Student: The target is a bacteriophage protein, and the site is largely helical, with greasy side chains lying beside charged ones. How can a binder cover the hydrocarbon without stranding a charge away from water?

Here is the target: MSLLNSKTITIESGRDAGKTFVITEMPIVKADDWAMRALFTIANGGVDIGDIRPEMGMMAMAHVAIKALANIRAEDGIPLLNELLDCVQIVPSGGNARAIEFNADIRDVKTLFLLRKEALAIHIDFFTQGGGSDSNS

And here is the starting minibinder, 74 residues long: SNSNMDGLSPEEQERIRRENRAFIDSLLDASDAQLDRIEELMDSGEASEEEIQRALDKFTMILMVLIWMALVVN

Co-folded model of the target and the binder:
């Protein structure tokens, strides 16, 4: 199976410097399920993000977004963000990609946050193209 | 398509779509900046647990806004 949308990153600093990770898009059914659960989580917070305007400064946009999403519970959002880590494999030097053994492979908490961000980022185009259902224009 | 655009000219609809994409890009940039801030706090060795937790919470919120924009803007 081809890895059509994947990204390789190498950690640049800290105790994990030099480690390489491959981040791969979720398979279509898993990505759809994840997107729907994220959408319901956001909707259950009662937010309408349509009031956020791009011409606002970044700090003003972040403030409006934080207020709009204030009702989303961390216990609902954090598991969705942690599932993004399932998209990530480690590539040992001279080896093949394999599942991450987190307690052995990762030394810095910031590495986990970077990996979550990168995993989300490679899905942005998929999500903006309709998430595989009602978003189809 | 976004049905909230009914009654808008084609030029206004395109502008709104462009603005939404720019906002998503700005949120990606903000998340990168926030990761840099988290790294600085952790590497300094002098940040309190509360300062680090606030930085992590802010990053989580940026990601949640990104998810909202990506899923809602269609």
């Amino acid at each position: 199976m081809s890895l059509l949308n994947s990204k390789t990153i190498t950690i640049e600093s800290g105790r994990d410097a030099g480690k390489t990770f491959v981040i791969t898009e979720m398979p279509i059914v898993k990505a759809d399920d994840w997107a729907m659960r994220a959408l319901f989580t956001i909707a259950n917070g009662g937010v309408d993000i349509g009031d956020i305007r791009p011409e606002m400064g970044m700090m003003a946009m972040a403030h409006v977004a934080i207020k709009a999403l204030a009702n989303i519970r961390a216990e609902d959002g954090i598991p969705l963000l942690n599932e993004l880590l399932d998209c990530v494999q480690i590539v040992p030097s001279g080896g093949n990609a394999r599942a991450i053994e987190f307690n052995a492979d990762i030394r810095d908490v910031k590495t986990l946050f970077l990996l979550r961000k990168e995993a989300l980022a490679i899905h942005i185009d998929f999500f903006t193209q309709g998430g595989g259902s009602d978003s189809n224009s | 398509s976004n049905s909230n655009m009914d009654g808008l000219s084609p030029e206004e609809q395109e502008r709104i779509r462009r603005e939404n994409r720019a906002f998503i890009d700005s949120l990606l940039d903000a998340s990168d900046a926030q990761l840099d801030r988290i790294e600085e706090l952790m590497d300094s060795g002098e940040a309190s647990e509360e300062e680090i937790q606030r930085a992590l919470d802010k990053f989580t919120m940026i990601l949640m806004v990104l998810i909202w924009m990506a899923l809602v803007v269609n």

Tutor: We can explore that step by step, comparing each variant with the best design so far. All structures and outcomes here are computed predictions, and none has been confirmed by experiment.

Student: What does V65Q do, in the binder's second helix?

Tutor: It performs about the same in silico, so the start stays. Valine rests against target A65 and L69, while the more polar glutamine only grazes target I66 and L69. The valine's packing seems dispensable.

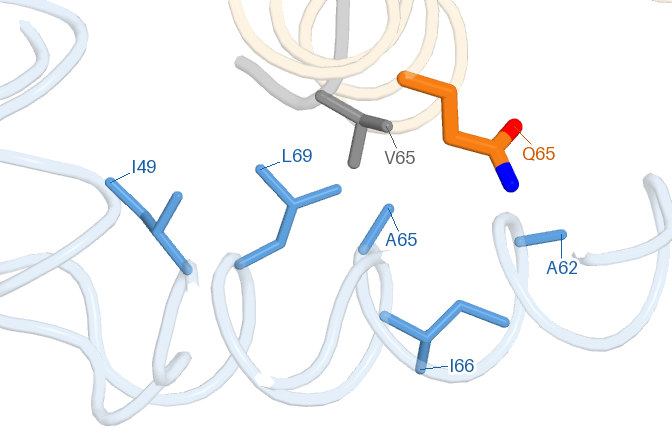
V65Q near target A65, I66 and L69, with the old side chain gray, the new one orange and target residues blue. Here and below, any dashes link polar atoms that lie close in one sampled model; the description keeps to bonds found in a majority of the models.

Student: And L66I, next door?

Tutor: That is expected to be a stronger binder, and it is carried forward. Leucine touches target L120, whereas isoleucine, branching nearer the backbone, meets I124 too. Binder R21 and L28 also gain contact with target I124, so fuller burial of that hydrophobic residue may explain the benefit.

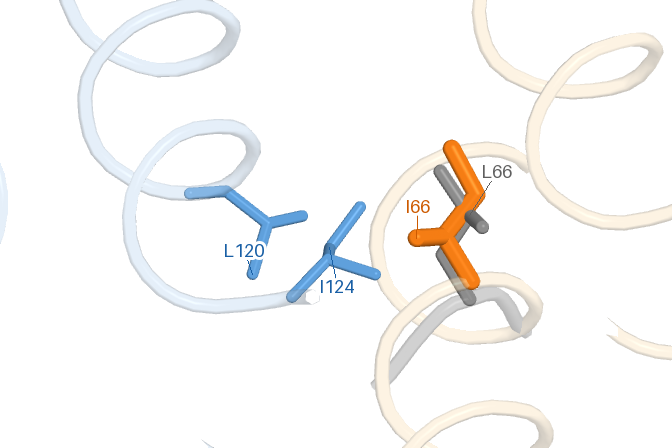
L66I beside target L120 and I124.

Student: What about F23L in the first helix with I67L in the second?

Tutor: The pair underperforms in silico and is dropped. Binder F23 covers target M58, M59 and A62, but the smaller leucine reaches only M58. Position 67 keeps target W34 and trades L120 for I42 and F127. Either substitution could be responsible.

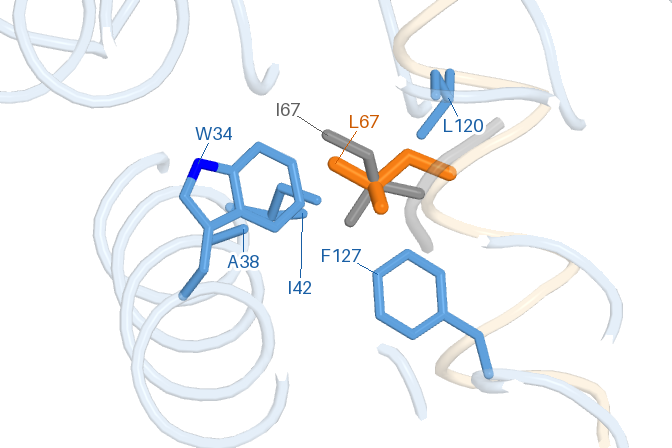
I67L among target W34, I42, L120 and F127.

Student: Suppose I67M comes with N74L, at the binder's tail.

Tutor: Together they are predicted to destabilize the complex greatly. Beforehand, binder I67 lies against target W34 and L120, and binder N74 against target T128. The variant cannot be placed reliably, so there are no new contacts to explain the loss.

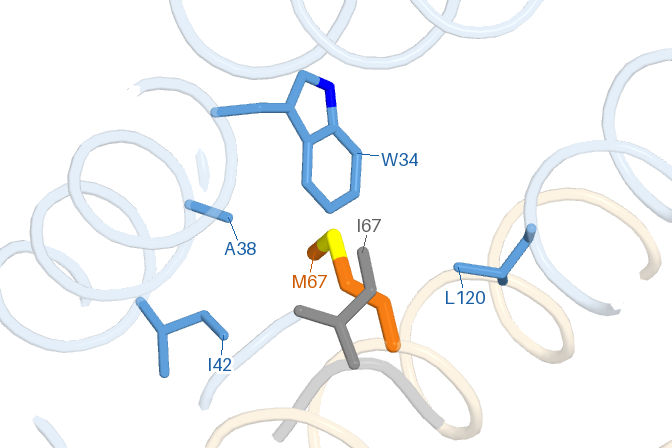
I67M with target W34, A38, I42 and L120.

Student: How does D32P fare in the first helix?

Tutor: It is expected to be a far weaker binder. The aspartate forms a salt bridge with target K117, and the proline variant has no trustworthy bound position. Proline removes the charge and tends to disrupt helices, and either effect could matter.

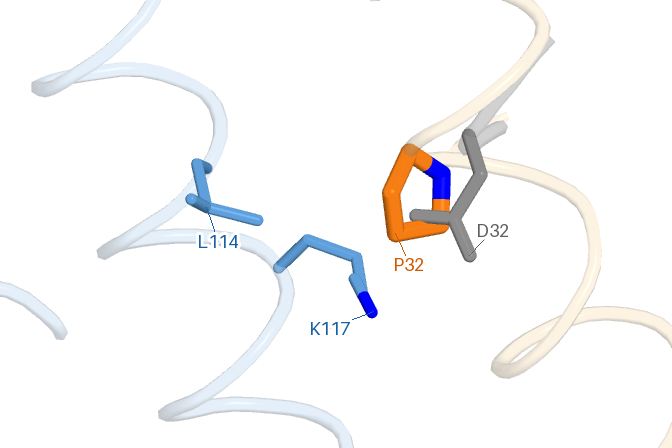
D32P laid onto the earlier design's pose, near target L114 and K117.

Student: And A70V, toward the end of the second helix?

Tutor: Predicted binding hardly changes, so alanine stays. It just brushes target F127 and T128, while valine settles against both and I124. Binder L28 loses target A121, which might offset the added packing.

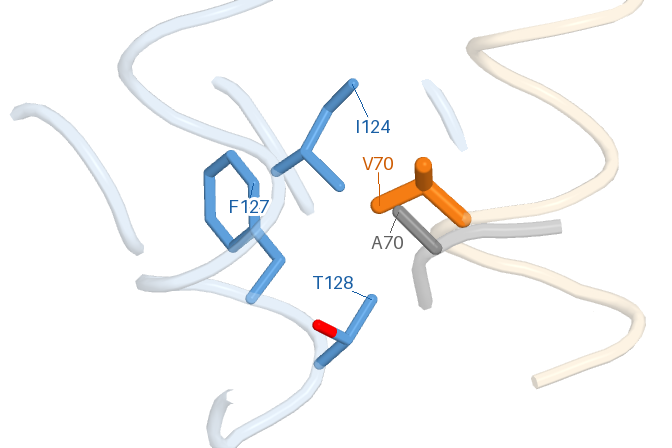
A70V beside target I124, F127 and T128.

Student: What happens with R21W in the first helix?

Tutor: It underperforms in silico. Arginine lies on target I124 and pairs its charge with target D125. Tryptophan touches both and adds T128, but cannot form the salt bridge, which suggests that the charge is worth more here than extra surface.

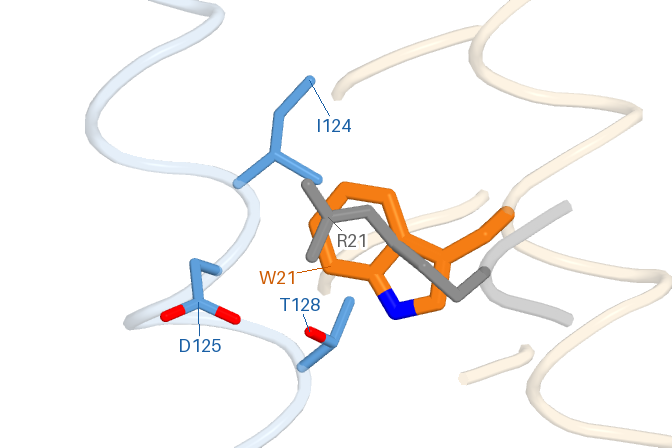
R21W against target I124, D125 and T128.

Student: What if V65Q returns with T60N, also in the second helix?

Tutor: This step is predicted to stabilize the complex, and both substitutions are kept. Threonine only skims target L81 and F113, whereas asparagine sits against L81. Position 65 keeps target L69 and lets go of A65. Binder L63 also gains target L81, and binder N4 gains target P54. V65Q alone is neutral in the starting design, which hints at T60N, but the background differs, so the credit stays shared.

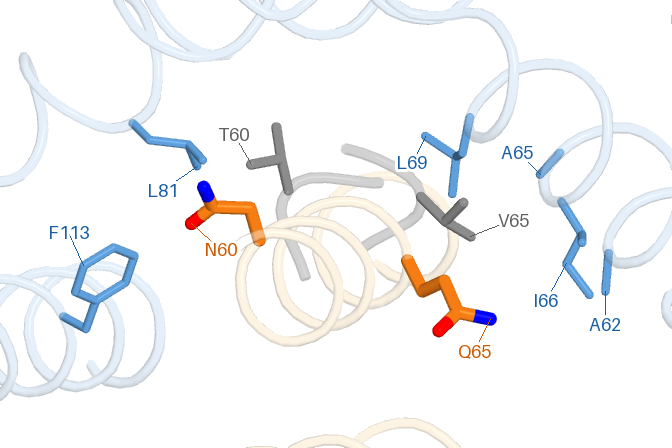
T60N and V65Q with target A65, I66, L69, L81 and F113.

Student: And M69H, farther along that helix?

Tutor: It outperforms the best design so far in silico and replaces it. Methionine has no consistent partner, while histidine meets target A62. Elsewhere, binder L8, N20 and W68 gain target P54, M58 and L69, respectively, though binder M64 loses target I42. The compact ring may help the neighboring surfaces settle together.

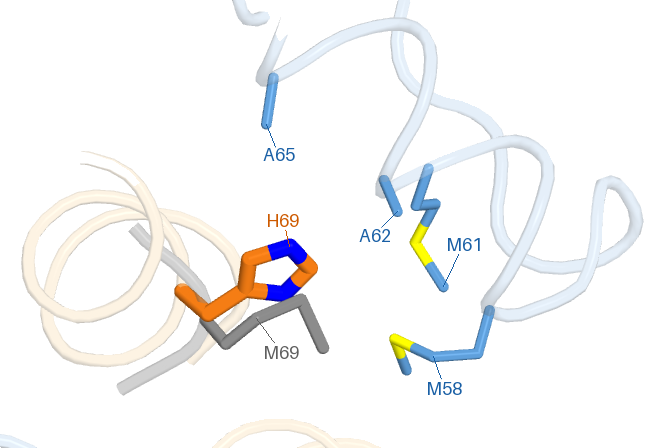
M69H near target M58, M61, A62 and A65.

Student: How about E39Q with L63H, one in each helix?

Tutor: A far weaker binder is expected. Glutamine still hydrogen-bonds to target K110, but loses glutamate's salt bridge to it and the hydrogen bond to target S13. Binder L63 nestles among target L81, R116, K117 and L120, and histidine retains only the last two. Removing a charge pair and burying a polar ring are both plausible costs.

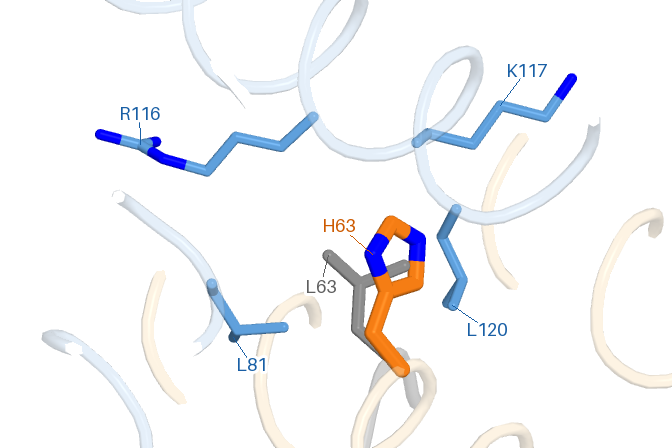
L63H among target L81, R116, K117 and L120.

Student: What does I67M do by itself?

Tutor: It is predicted to destabilize the complex. Methionine keeps target W34 but exchanges L120 for A38 and I42. The earlier leucine also gives up target L120, so isoleucine's shape may be better suited to spanning W34 and L120.

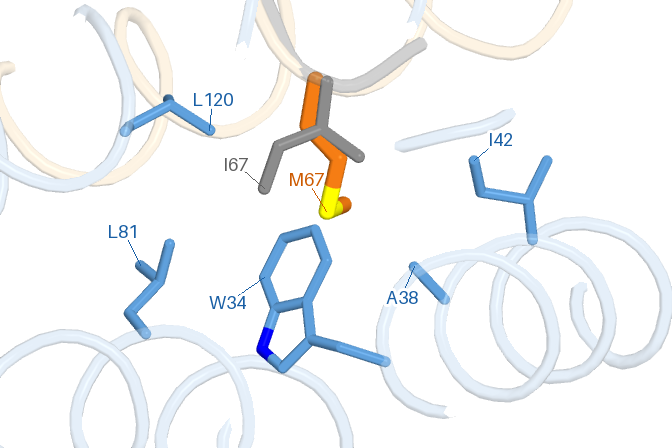
I67M among target W34, A38, I42 and L120.

Student: And S1L, at the binder's tip, with N60W?

Tutor: That variant underperforms by a wide margin in silico. Position 1 moves from a glancing touch on target G131 to contact with I49. Tryptophan keeps target L81 and adds I78, F113 and R116, while binder L63 loses target R116. The bulky ring may crowd its neighbor, although this step cannot separate the substitutions.

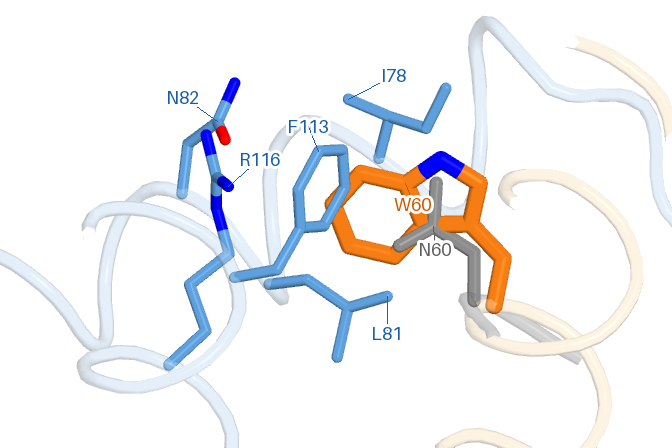
N60W with target I78, L81, F113 and R116.

Student: Does A70V behave differently in the present design?

Tutor: No, it is again level in silico and is not kept. Alanine touches target F127, and valine adds I124 and T128, but binder I66 loses target I124. The packing may simply be redistributed.

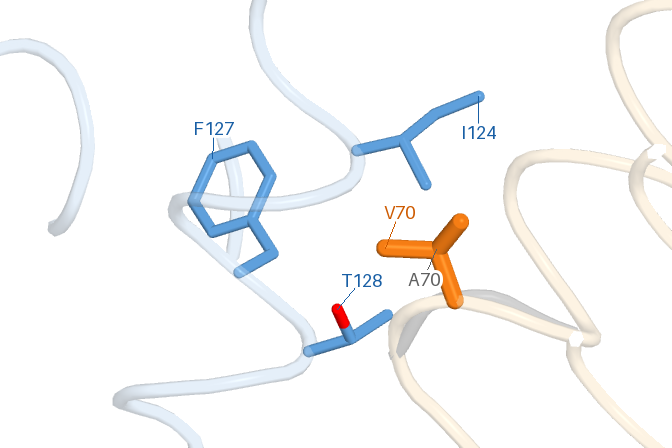
A70V near target I124, F127 and T128.

Student: What about L56F and W68F, both in the second helix?

Tutor: They are expected to make a stronger binder, and both carry forward. F56 covers target V109 and F113, as leucine does. F68 retains tryptophan's contacts with target I42, I52, A65 and L69, giving up V64. Binder I38 also gains target F113. The phenyl rings may fit these nonpolar patches more comfortably, but the contacts do not show which matters.

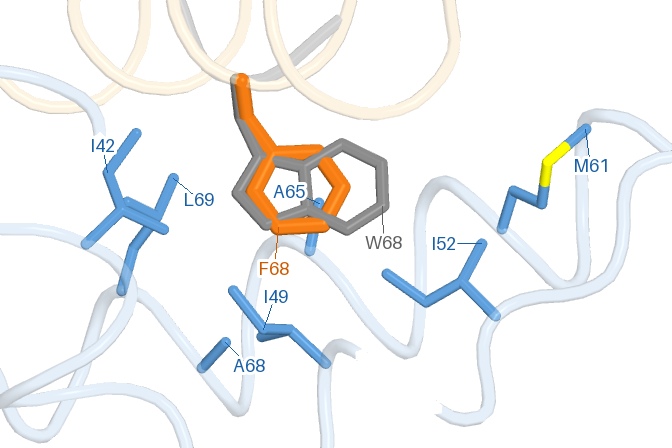
W68F among target I42, I52, A65 and L69.

Student: And N4F, in the binder's opening loop?

Tutor: Predicted stability is essentially unchanged, so asparagine remains. It touches target P54, and phenylalanine extends that to target I52, R53 and M61. Perhaps contacts from a flexible loop earn little because holding it still has a cost.

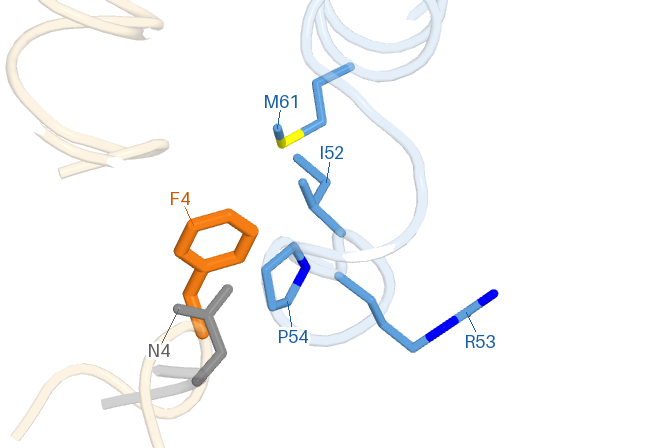
N4F beside target I52, R53, P54 and M61.

Student: What comes of F23M with I66G?

Tutor: The combination is predicted to destabilize the complex. Methionine keeps target M58 but loses the ring's contact with A62. Glycine gives up isoleucine's hold on target L120 and I124, and is also a poor helix former. Lost packing at either position could account for the result.

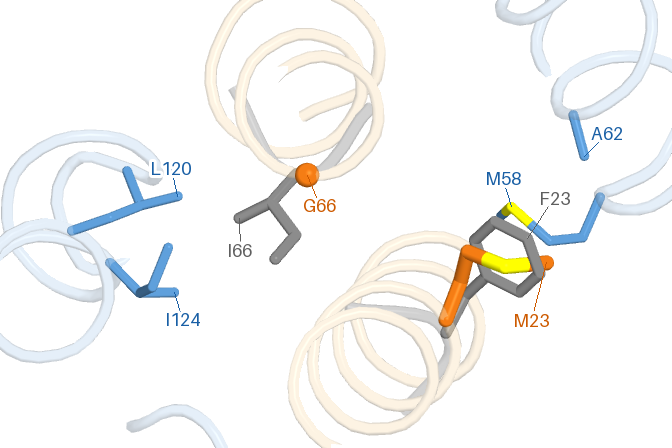
F23M and I66G with target M58, A62, L120 and I124.

Student: And E39K with F68H?

Tutor: This pair underperforms in silico. Lysine still touches target K110, but like charges replace the salt bridge. Histidine keeps target I42, I52 and A65, loses L69, and brings polarity into a greasy pocket. Both substitutions may contribute.

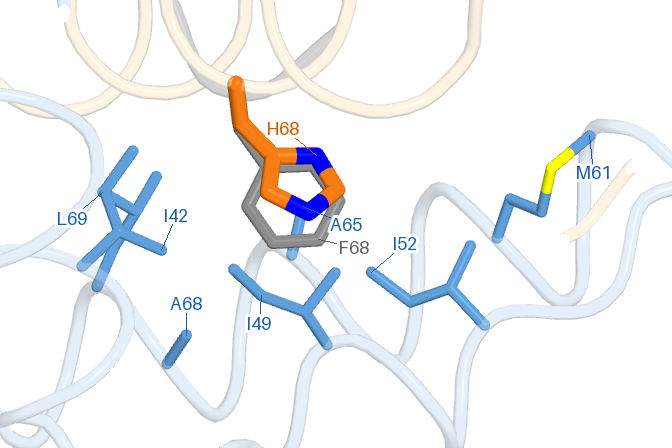
F68H among target I42, I52, A65 and L69.

Student: Which design comes out on top?

Tutor: The one carrying L56F, T60N, V65Q, L66I, W68F and M69H. It far outperforms the start in silico, and its interface is predicted with confidence.

Its sequence is: SNSNMDGLSPEEQERIRRENRAFIDSLLDASDAQLDRIEELMDSGEASEEEIQRAFDKFNMILMQIIFHALVVN

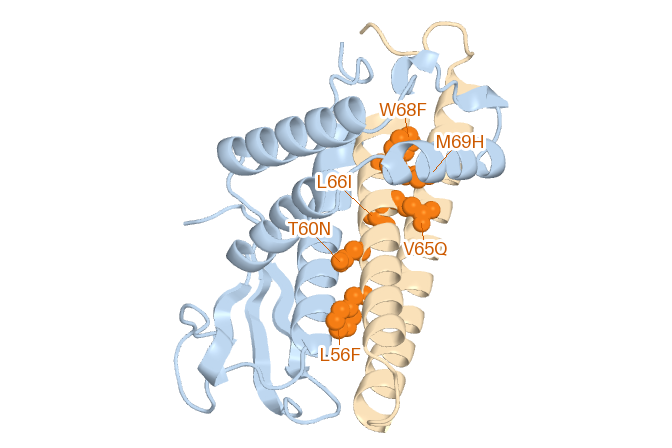
The whole final complex, with the target pale blue, the binder pale orange and side chains that differ from the start as orange spheres.

Student: So what does this target want from a binder?

Tutor: The predictions favor a closely fitted hydrophobic face on the second helix. Binder I66 spans target L120 and I124, binder I67 spans target W34 and L120, and binder L63 lies between target L81 and L120. Phenylalanines at 56 and 68 are favored as a pair, by target F113 and I42 respectively. Modest polar side chains suit binder positions 60 and 65 together, as histidine suits 69.

On the first helix, they favor keeping the ring of F23 by target M58, along with complementary charges: binder R21, D32 and E39 opposite target D125, K117 and K110, respectively. The evidence for binder F23, E39 and L63 comes only from paired substitutions.

The predictions argue against proline at 32, tryptophan at 21 and methionine at 67, and less certainly against great bulk at 60, glycine at 66 and histidine at 63 or 68. Extra contact alone, as at binder positions 4 and 70, brings no predicted gain.